Engineer: The target is a fimbrial protein from Enterobacterales, possibly a single domain of it. The site spans several strands and neighboring loops, and the binder is an antibody Fv.

Target sequence: MSTNYVIQPLETVTVWDDAEPIIPTVSKSVIVTNNGETKLEVVNYWAPPSHVFYPDTTYWVEPNDTIIVQAPERSFYYYRVNVTNSDDTKVGAAIVEILD

Starting design: VH: QVQLVQSGAEVKKPGASVKVSCKGSGYTFTTYYIHWVRQAPGQRLEWIGEINPFKGKAKYNQKFKGRVTLTVDISASTAYMELSSLRSEDTAVYYCARADTMENYSLGIWGQGTLVTVSS VL: DVVMTQSPLSLPVTPGEPASISCRSSQSLLDEFGNLSLNWYLQKPGQSPQLLIYGASNRASGVPDRFSGSGSGTDFTLKISRVEAEDVGVYYCMQLFNGLGTFGQGTKVEIK

Co-folded model of the target and the binder:
């Protein structure tokens, strides 16, 4: 299943949020397709129980490109994938699918 | 322009339920957790619970577990707190607050509060 | 359950003088990455609470530099270097850790 996102100029949206604060879990792979006209920044993050996020990997996604943010090899209390529209004037768009 | 706007004051009888709404605007609703906090007249702030609007998953202060339910309506960018089996000691101002999720995990944006009065 | 204990509960102050508020937690609020899950809020009369300090020592946006936070583990302090009339209200420490939150009792700061 996929979700469509409209992302305002310079806006960051969370497209995946896996939060198991009692027992850390291994998360899932996330497919991001840029179906808009702007360049997108995709970053995955992890956090300890304090919920302070640390970045792991940054991906740049050009219009019409697709990337896969692979499921992390480790378990975390919190795991998040964010998509940022890097354009300061144009609206961006993404189609996101979570792999089981 | 980030705002949380809550529903209006409510007067309830003991044993009833109340559902308070909290509408977020000016930000992406699913990116930020919503917390609920109450304050009885002259009393301290009391944490009720939090909800992850992305998954719709809530955690509760054990004191309220079984009587409080936190939900979201993503399409309406609105969080709800429902408190059942109301008693007079539940008379309080109920706040929603948005947690910052990246640089810190603190309650940076607060709603205006909703007075719930429980009286026979 | 984490218990948060503030002292004093009432703090009459003279404008221009410093003020200090203590907060103690029943458990360490320090994680293995060096993060402290202790925040400070001010509730001015008739208003919603507002964030002053996050992570024990970081001022929130728009908070004057006369406010400072410090502490470690279980003992935390909020200081106001020079109290102004607009600083009256109730100050709360709060732990927010692993999705669970607890407020201190509050410290009422008022002009004497």
């Amino acid at each position: 299943m996929s979700t469509n996102y409209v992302i305002q100029p310079l806006e960051t949206v969370t497209v995946w949020d896996d939060a198991e604060p009692i027992i850390p879990t291994v998360s899932k792979s996330v497919i991001v397709t840029n179906n808009g006209e702007t360049k997108l920044e995709v970053v995955n993050y992890w956090a300890p129980p304090s919920h302070v996020f640390y970045p792991d990997t940054t991906y740049w996604v050009e219009p019409n490109d697709t990337i896969i943010v692979q499921a992390p090899e480790r378990s975390f209390y919190y795991y998040r994938v964010n998509v940022t529209n890097s354009d300061d004037t144009k609206v961006g768009a993404a189609i996101v699918e979570i792999l089981d | 322009q980030v705002q949380l706007v809550q529903s209006g004051a409510e007067v309830k009888k003991p044993g009833a339920s109340v559902k308070v709404s909290c509408k977020g605007s000016g930000y992406t609703f699913t990116t930020y957790y919503i917390h609920w906090v109450r304050q009885a007249p002259g009393q301290r702030l009391e944490w009720i619970g939090e909800i992850n609007p992305f998954k719709g998953k809530a955690k509760y202060n054990q004191k309220f577990k079984g009587r409080v339910t936190l939900t979201v309506d993503i399409s309406a960018s609105t969080a709800y707190m429902e408190l059942s089996s109301l008693r007079s000691e539940d008379t309080a101002v109920y706040y929603c607050a948005r947690a910052d999720t990246m640089e810190n995990y603190s309650l940076g944006i607060w709603g205006q509060g909703t007075l719930v009065t429980v009286s026979s | 359950d984490v218990v948060m204990t503030q002292s004093p509960l009432s703090l009459p102050v003279t404008p221009g003088e410093p003020a200090s508020i203590s907060c103690r937690s029943s458990q360490s609020l320090l994680d293995e990455f060096g993060n402290l899950s202790l925040n400070w809020y001010l509730q001015k009369p008739g208003q919603s609470p507002q964030l002053l300090i996050y992570g024990a020592s970081n001022r929130a946006s728009g908070v004057p530099d006369r406010f400072s936070g410090s502490g470690s583990g279980t003992d935390f302090t909020l200081k106001i270097s020079r109290v102004e009339a607009e600083d009256v209200g109730v100050y709360y420490c709060m732990q927010l850790f692993n999705g669970l939150g607890t407020f201190g009792q509050g410290t009422k700061v008022e002009i004497k």

Analyst: None of these binders has been made or assayed, so every structure and outcome is a prediction. Numbering is sequential along each chain, not by an antibody scheme. Binder residues are labelled heavy or light; all others belong to the target. Each step modifies the template, meaning the best design so far.

Engineer: Heavy Phe54 in CDR-H2 lies against target Thr14, Val15, Trp16 and Asp17. True or false: with heavy F54K, the binder no longer binds as well as the template.

Analyst: True, it is predicted to bind far less well, and the change is dropped. No reliable pose emerges, but a flexible, charged lysine is probably a poor substitute for a flat ring against this strand.

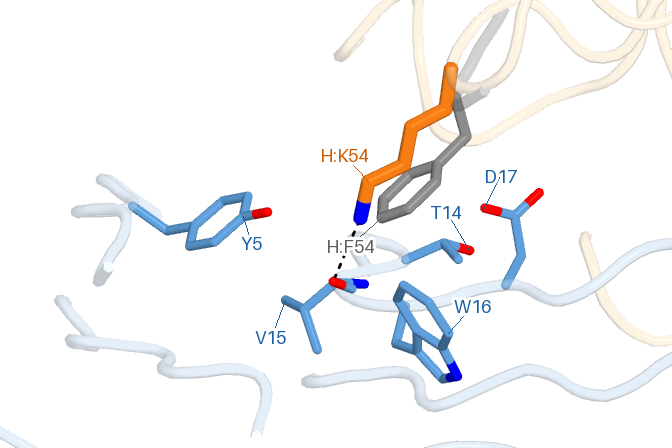
Heavy F54K, with the old side chain gray, the new one orange, and target residues including Thr14 through Asp17 blue. Each close-up shows one of several predicted models, with close polar atoms joined by dashes; the text follows the consensus of the predictions, so the two can differ.

Engineer: Suppose that same ring gives way to leucine, heavy F54L. Which direction would binding move?

Analyst: Downward, the prediction says, so the template stays. The new contacts are uncertain. Leucine is hydrophobic too, which suggests that the ring's size or shape also matters.

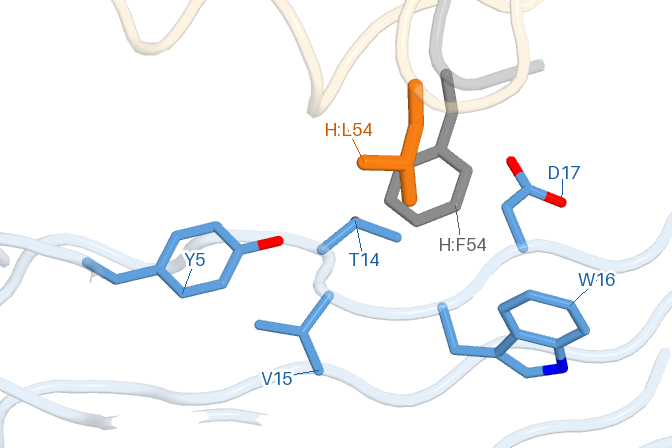
Heavy F54L beside target Tyr5 and Thr14 through Asp17.

Engineer: Next door, heavy Lys55 touches target Trp16 and Asp17 and forms a salt bridge with Asp18. Any binding benefit from heavy K55Y?

Analyst: None. It's a large predicted liability and is left out. Without a dependable pose, I can only infer that a rigid aromatic group fits poorly beside this acidic stretch.

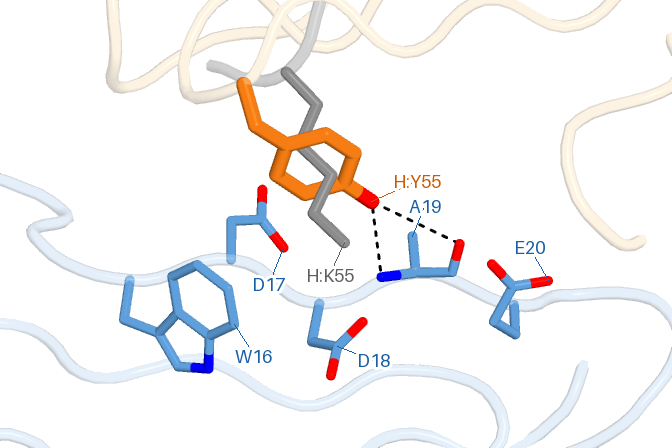
Heavy K55Y with target Trp16 through Glu20.

Engineer: In CDR-H3, heavy Met102 rests on target Tyr45 and Phe53, with a hydrogen bond between its backbone and that of Phe53. Heavy Tyr105 touches His51. Does heavy M102E + heavy Y105G undermine what the template does well?

Analyst: Yes, it severely undermines predicted binding, and neither change is kept. The placement is unclear. Putting a charge against aromatic rings could be costly, as could loosening the loop with glycine, but this step cannot separate them.

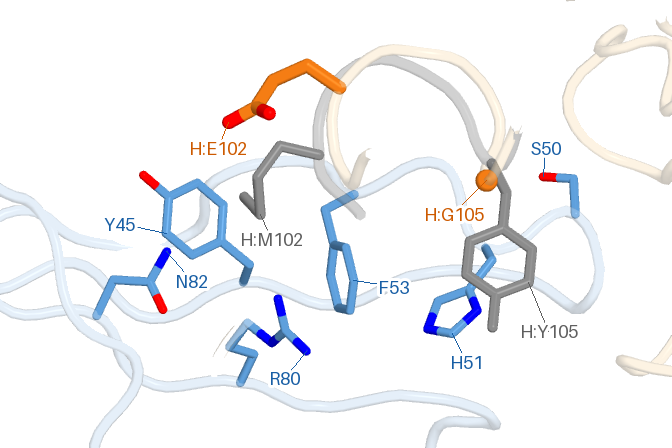
Heavy M102E + heavy Y105G laid onto the template's pose, near target Tyr45, His51 and Phe53.

Engineer: Heavy Thr28 in CDR-H1 hydrogen-bonds to target Glu11 and touches Val13. Can you tell me whether heavy T28S improves or worsens binding?

Analyst: Neither; it looks neutral in the prediction, so threonine stays. Serine retains the Val13 contact but loses the hydrogen bond, while light Asn98 trades packing against Pro21 for a hydrogen bond to Tyr78. The Glu11 bond may be dispensable, or its loss offset.

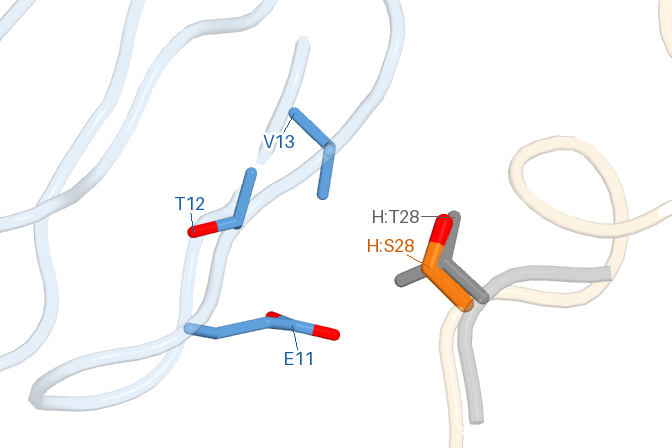
Heavy T28S with target Glu11, Thr12 and Val13.

Engineer: In CDR-H2, heavy Phe54 covers target Thr14 through Asp17, and heavy Lys57 makes a salt bridge with Glu20. True or false: heavy F54K + heavy K57N binds less well than the template.

Analyst: True, by a wide predicted margin, so the pair is discarded. Its contacts cannot be assigned with confidence. Heavy F54K already fares very poorly alone, so this says little about heavy K57N.

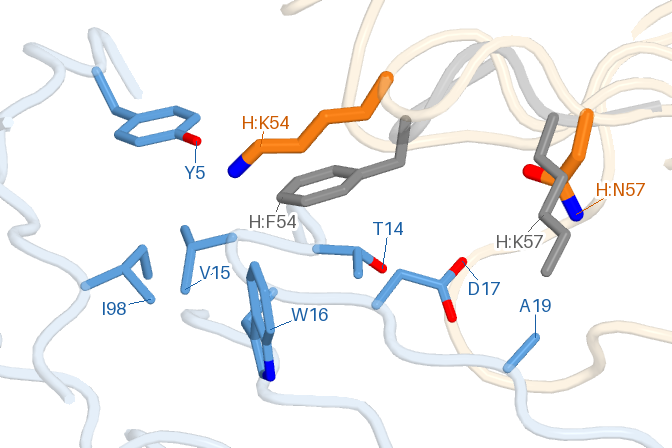
Heavy F54K + heavy K57N near target Thr14 through Asp17 and Ala19.

Engineer: Heavy Thr31 in CDR-H1 hydrogen-bonds to the backbone of target Thr14, and its own backbone bonds to Arg80. If the template acquires heavy T31W, which way does binding go?

Analyst: Sharply downward in the prediction, so threonine remains. There is no trustworthy pose, but tryptophan removes the hydroxyl and probably crowds a spot where the two chains come close.

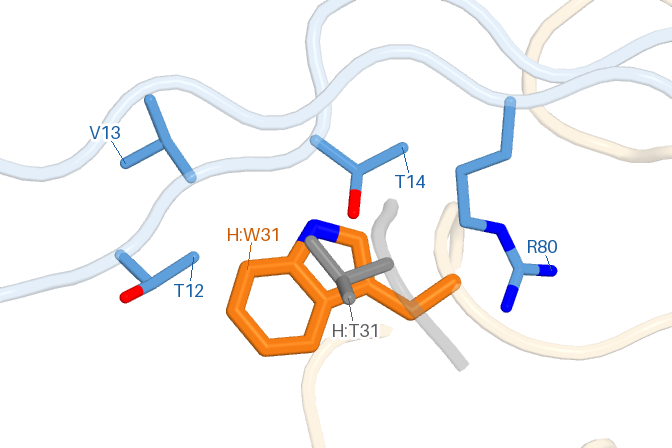
Heavy T31W with target Thr12 through Thr14 and Arg80.

Engineer: Heavy Tyr33, in the same loop, leans on target His51. Is there any benefit from heavy Y33L?

Analyst: None. Computed binding is far worse, and the template is unchanged. The geometry is unresolved, though leucine may lack the flat face or the hydroxyl that suits a histidine neighbor.

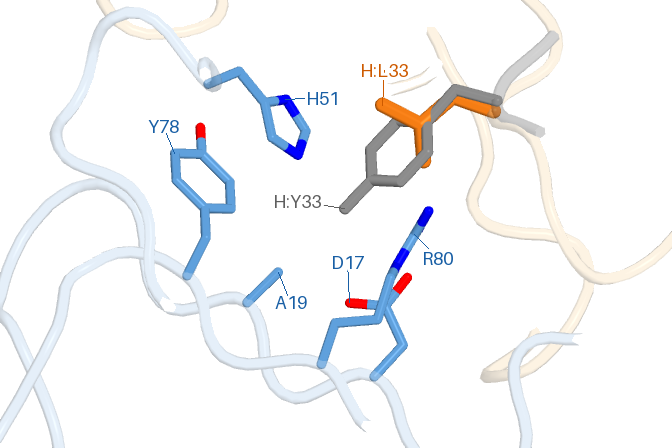
Heavy Y33L laid onto the template's pose, near target His51, Tyr78 and Arg80.

Engineer: Heavy F54A reduces the ring over target Thr14 through Asp17 to a methyl group. Does that undermine the template?

Analyst: Yes, predicted binding falls a long way, so phenylalanine stays. No convincing arrangement appears. Alanine costs more than leucine, consistent with a need for substantial nonpolar surface here.

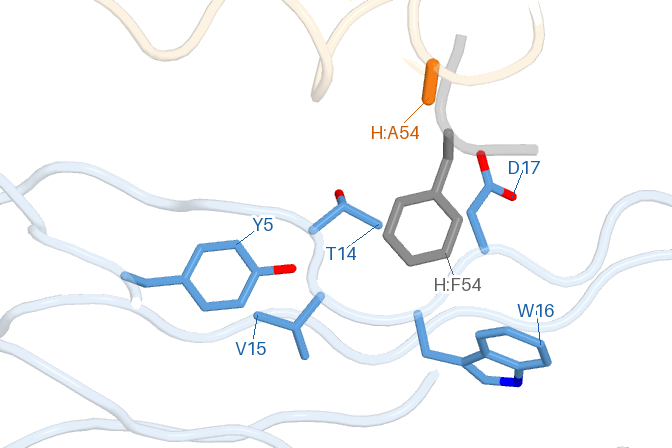
Heavy F54A beside target Tyr5 and Thr14 through Asp17.

Engineer: Heavy Y33R puts arginine where tyrosine meets target His51. Does it improve or worsen binding?

Analyst: It is expected to worsen it greatly, and is set aside. The contacts are again uncertain. Since neither leucine nor arginine substitutes, the aromatic side chain probably matters, either for meeting His51 or for supporting the antibody's loops.

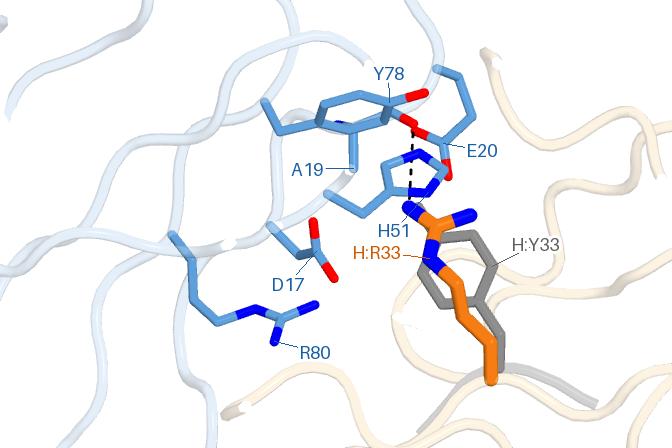
Heavy Y33R near target Asp17, Glu20, His51 and Arg80.

Engineer: Heavy K55N replaces the lysine that touches target Trp16 and Asp17 and pairs with Asp18. True or false: the binder no longer matches the template.

Analyst: False; it is predicted to bind about as well, though lysine is retained. Asparagine only grazes Asp17. Heavy Lys59 and light Asn98 stop packing against Pro21, and light Asn98 gains a hydrogen bond to Tyr78. The salt bridge seems dispensable, so tyrosine's earlier trouble more likely reflects its shape than the missing charge.

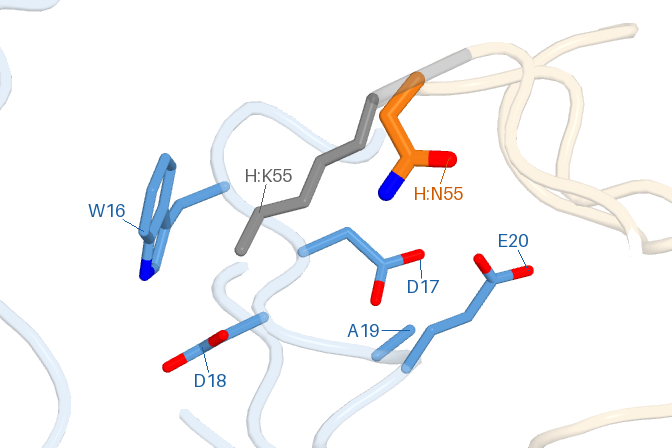
Heavy K55N with target Trp16 through Glu20.

Engineer: Imagine heavy T28H, replacing the threonine that bonds to target Glu11 and touches Val13. Where would binding move?

Analyst: Upward, according to the prediction, and this becomes the template. Histidine keeps the Val13 contact and bonds to Glu11 through its own backbone. Heavy Thr31 now touches Val13 but loses its Arg80 bond, while packing of heavy Phe54 against Thr14 and light Asn98 against Pro21 disappears. A closer fit around Val13 may help, but these mixed shifts don't settle the cause.

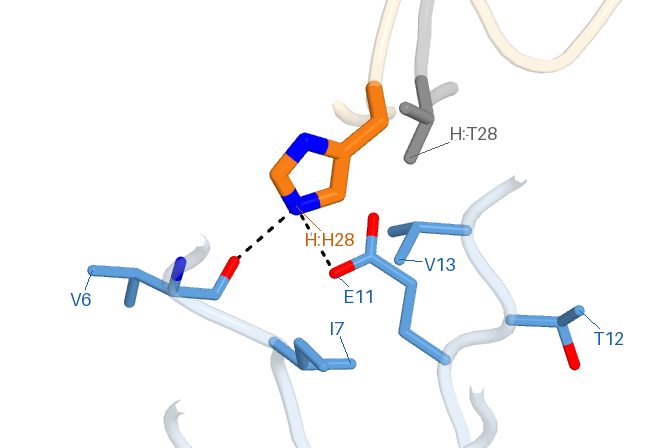
Heavy T28H near target Val6, Glu11 and Val13.

Engineer: In this template, heavy Phe54 contacts target Val15, Trp16 and Asp17. Any benefit from heavy F54L here?

Analyst: None. It is again a predicted liability and isn't kept. Leucine reaches Trp16 and Asp17 but misses Val15, and heavy Tyr105 loses a hydrogen bond to His51. The smaller side chain apparently covers too little of the strand.

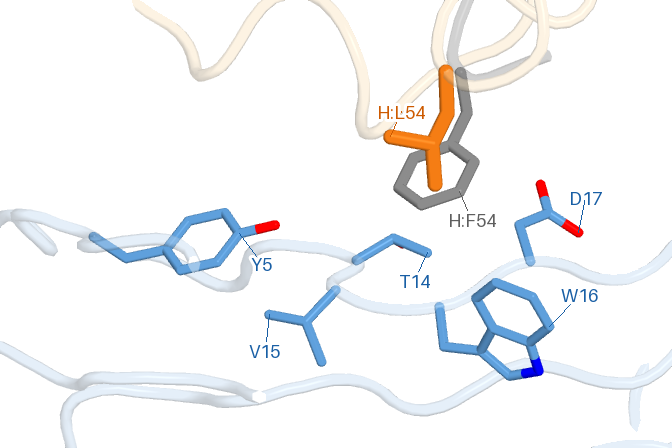
Heavy F54L with target Thr14, Val15, Trp16 and Asp17.

Engineer: Heavy Tyr105 in CDR-H3 both touches and hydrogen-bonds to target His51. Does heavy Y105W undermine what the template achieves?

Analyst: No, predicted binding keeps pace, and tyrosine stays. Tryptophan preserves both interactions and adds a bond to the His51 backbone. Heavy Thr31 regains its Arg80 bond and heavy Thr101 meets Phe53, but heavy Tyr33 loses contact with His51. The gains and the loss may cancel.

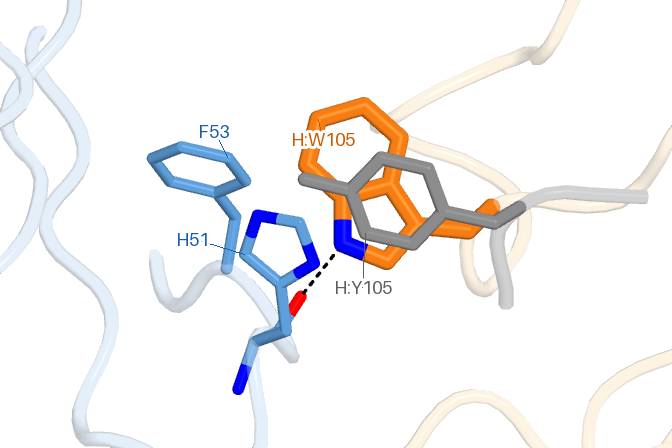
Heavy Y105W beside target His51 and Phe53.

Engineer: Heavy Lys55 now only brushes target Trp16, Asp17 and Asp18. Light Asn98 in CDR-L3 has similarly faint contact with Pro49, Ser50 and Tyr78. Does heavy K55R + light N98W improve or worsen binding?

Analyst: It improves modelled binding, and both changes enter the template. Arginine lies against Asp17 and Ala19, hydrogen-bonds to the Asp17 backbone and forms a salt bridge with Glu20. Tryptophan rests on Pro49, and heavy Phe54 recovers its Thr14 contact. Arginine's broad charged tip suits acidic surfaces, and aromatic rings pair well with proline, so either change or both could be responsible.

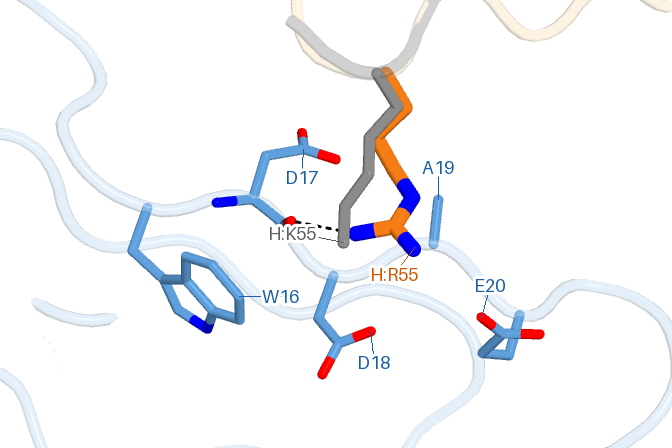
Heavy K55R with target Trp16 through Glu20.

Engineer: Heavy His28 now hydrogen-bonds to the backbone of target Val6 and touches Glu11 and Val13. True or false: with heavy H28R, binding falls short of the template's.

Analyst: True, it is predicted to be weaker, so histidine stays. Arginine keeps those contacts and even adds a salt bridge to Glu11, but heavy Thr31 loses Val13. That packing arrives with histidine and may be worth more than a charge pair, which must compete with water.

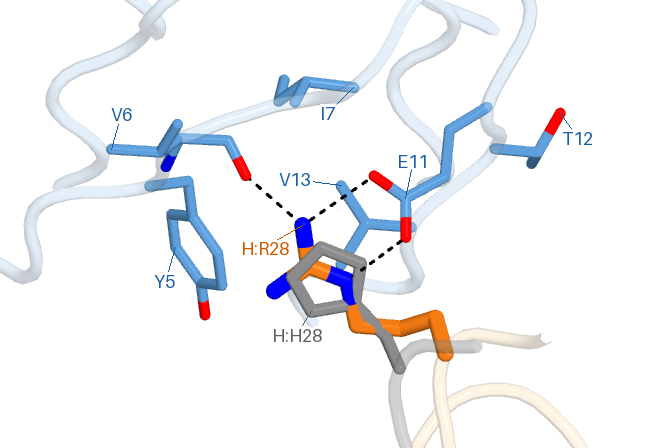
Heavy H28R near target Val6, Glu11 and Val13.

Engineer: Heavy Met102 still sits against target Tyr45 and Phe53, with its backbone bonded to that of Phe53. If the template takes heavy M102L, which direction would binding move?

Analyst: Upward in the prediction, so the change is adopted. Leucine makes the same contacts, and heavy Tyr33 loses a hydrogen bond to His51, so the contacts don't explain the gain. Perhaps the less flexible leucine gives up less freedom on settling against the rings.

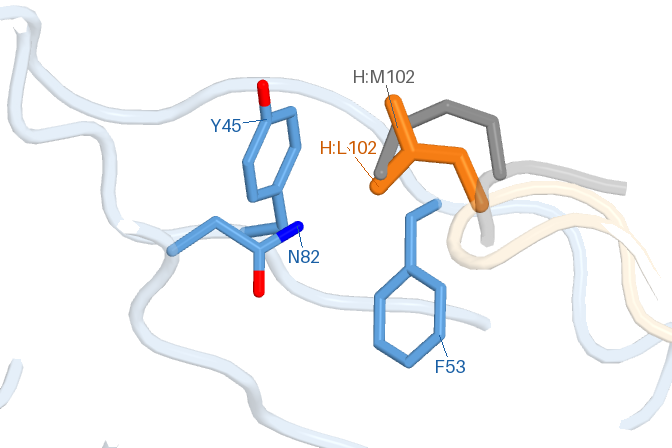
Heavy M102L with target Tyr45, Phe53 and Asn82.

Engineer: Which design is best overall?

Analyst: The one carrying heavy T28H + heavy K55R + heavy M102L + light N98W, which is predicted to bind far better than the start.

Its sequence: VH: QVQLVQSGAEVKKPGASVKVSCKGSGYHFTTYYIHWVRQAPGQRLEWIGEINPFRGKAKYNQKFKGRVTLTVDISASTAYMELSSLRSEDTAVYYCARADTLENYSLGIWGQGTLVTVSS VL: DVVMTQSPLSLPVTPGEPASISCRSSQSLLDEFGNLSLNWYLQKPGQSPQLLIYGASNRASGVPDRFSGSGSGTDFTLKISRVEAEDVGVYYCMQLFWGLGTFGQGTKVEIK

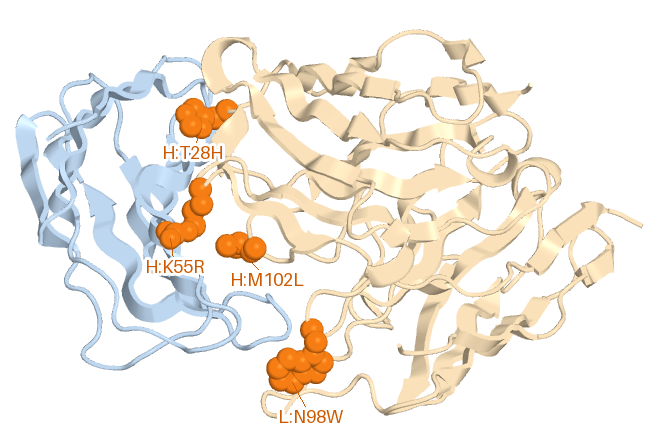
The final complex, with the target pale blue, the binder pale orange, and side chains that differ from the start as orange spheres.

Engineer: What does this target want from a binder?

Analyst: Along the strand from Glu11 to Ala19, the predictions favor heavy His28 against Val13, a small hydrogen-bonding heavy Thr31 at Thr14, and the full ring of heavy Phe54 across Thr14 through Asp17. Heavy Arg55 suits the acidic end, where it pairs with Asp18 in the final model. Its support comes only together with light Trp98, whose Pro49 contact is not evident in that model.

Around His51 and Phe53, they favor aromatic heavy Tyr33, hydrophobic heavy Leu102 with its backbone bond, and tyrosine or tryptophan at heavy position 105. Heavy Thr101 bonds to Arg80 and Asn82, heavy Asn104 to His51, light Asp31 to Ser50 and light Asn35 to Tyr54, while light Phe33 covers Trp46, Pro48 and Tyr54, though no step probes these.

The predictions argue against removing the rings at heavy positions 33 and 54, and against tryptophan at heavy 31, tyrosine at heavy 55, arginine at heavy 28, or glutamate at heavy 102 combined with glycine at heavy 105. Overall, they seem to favor side chains that fit closely over a salt bridge added for its own sake.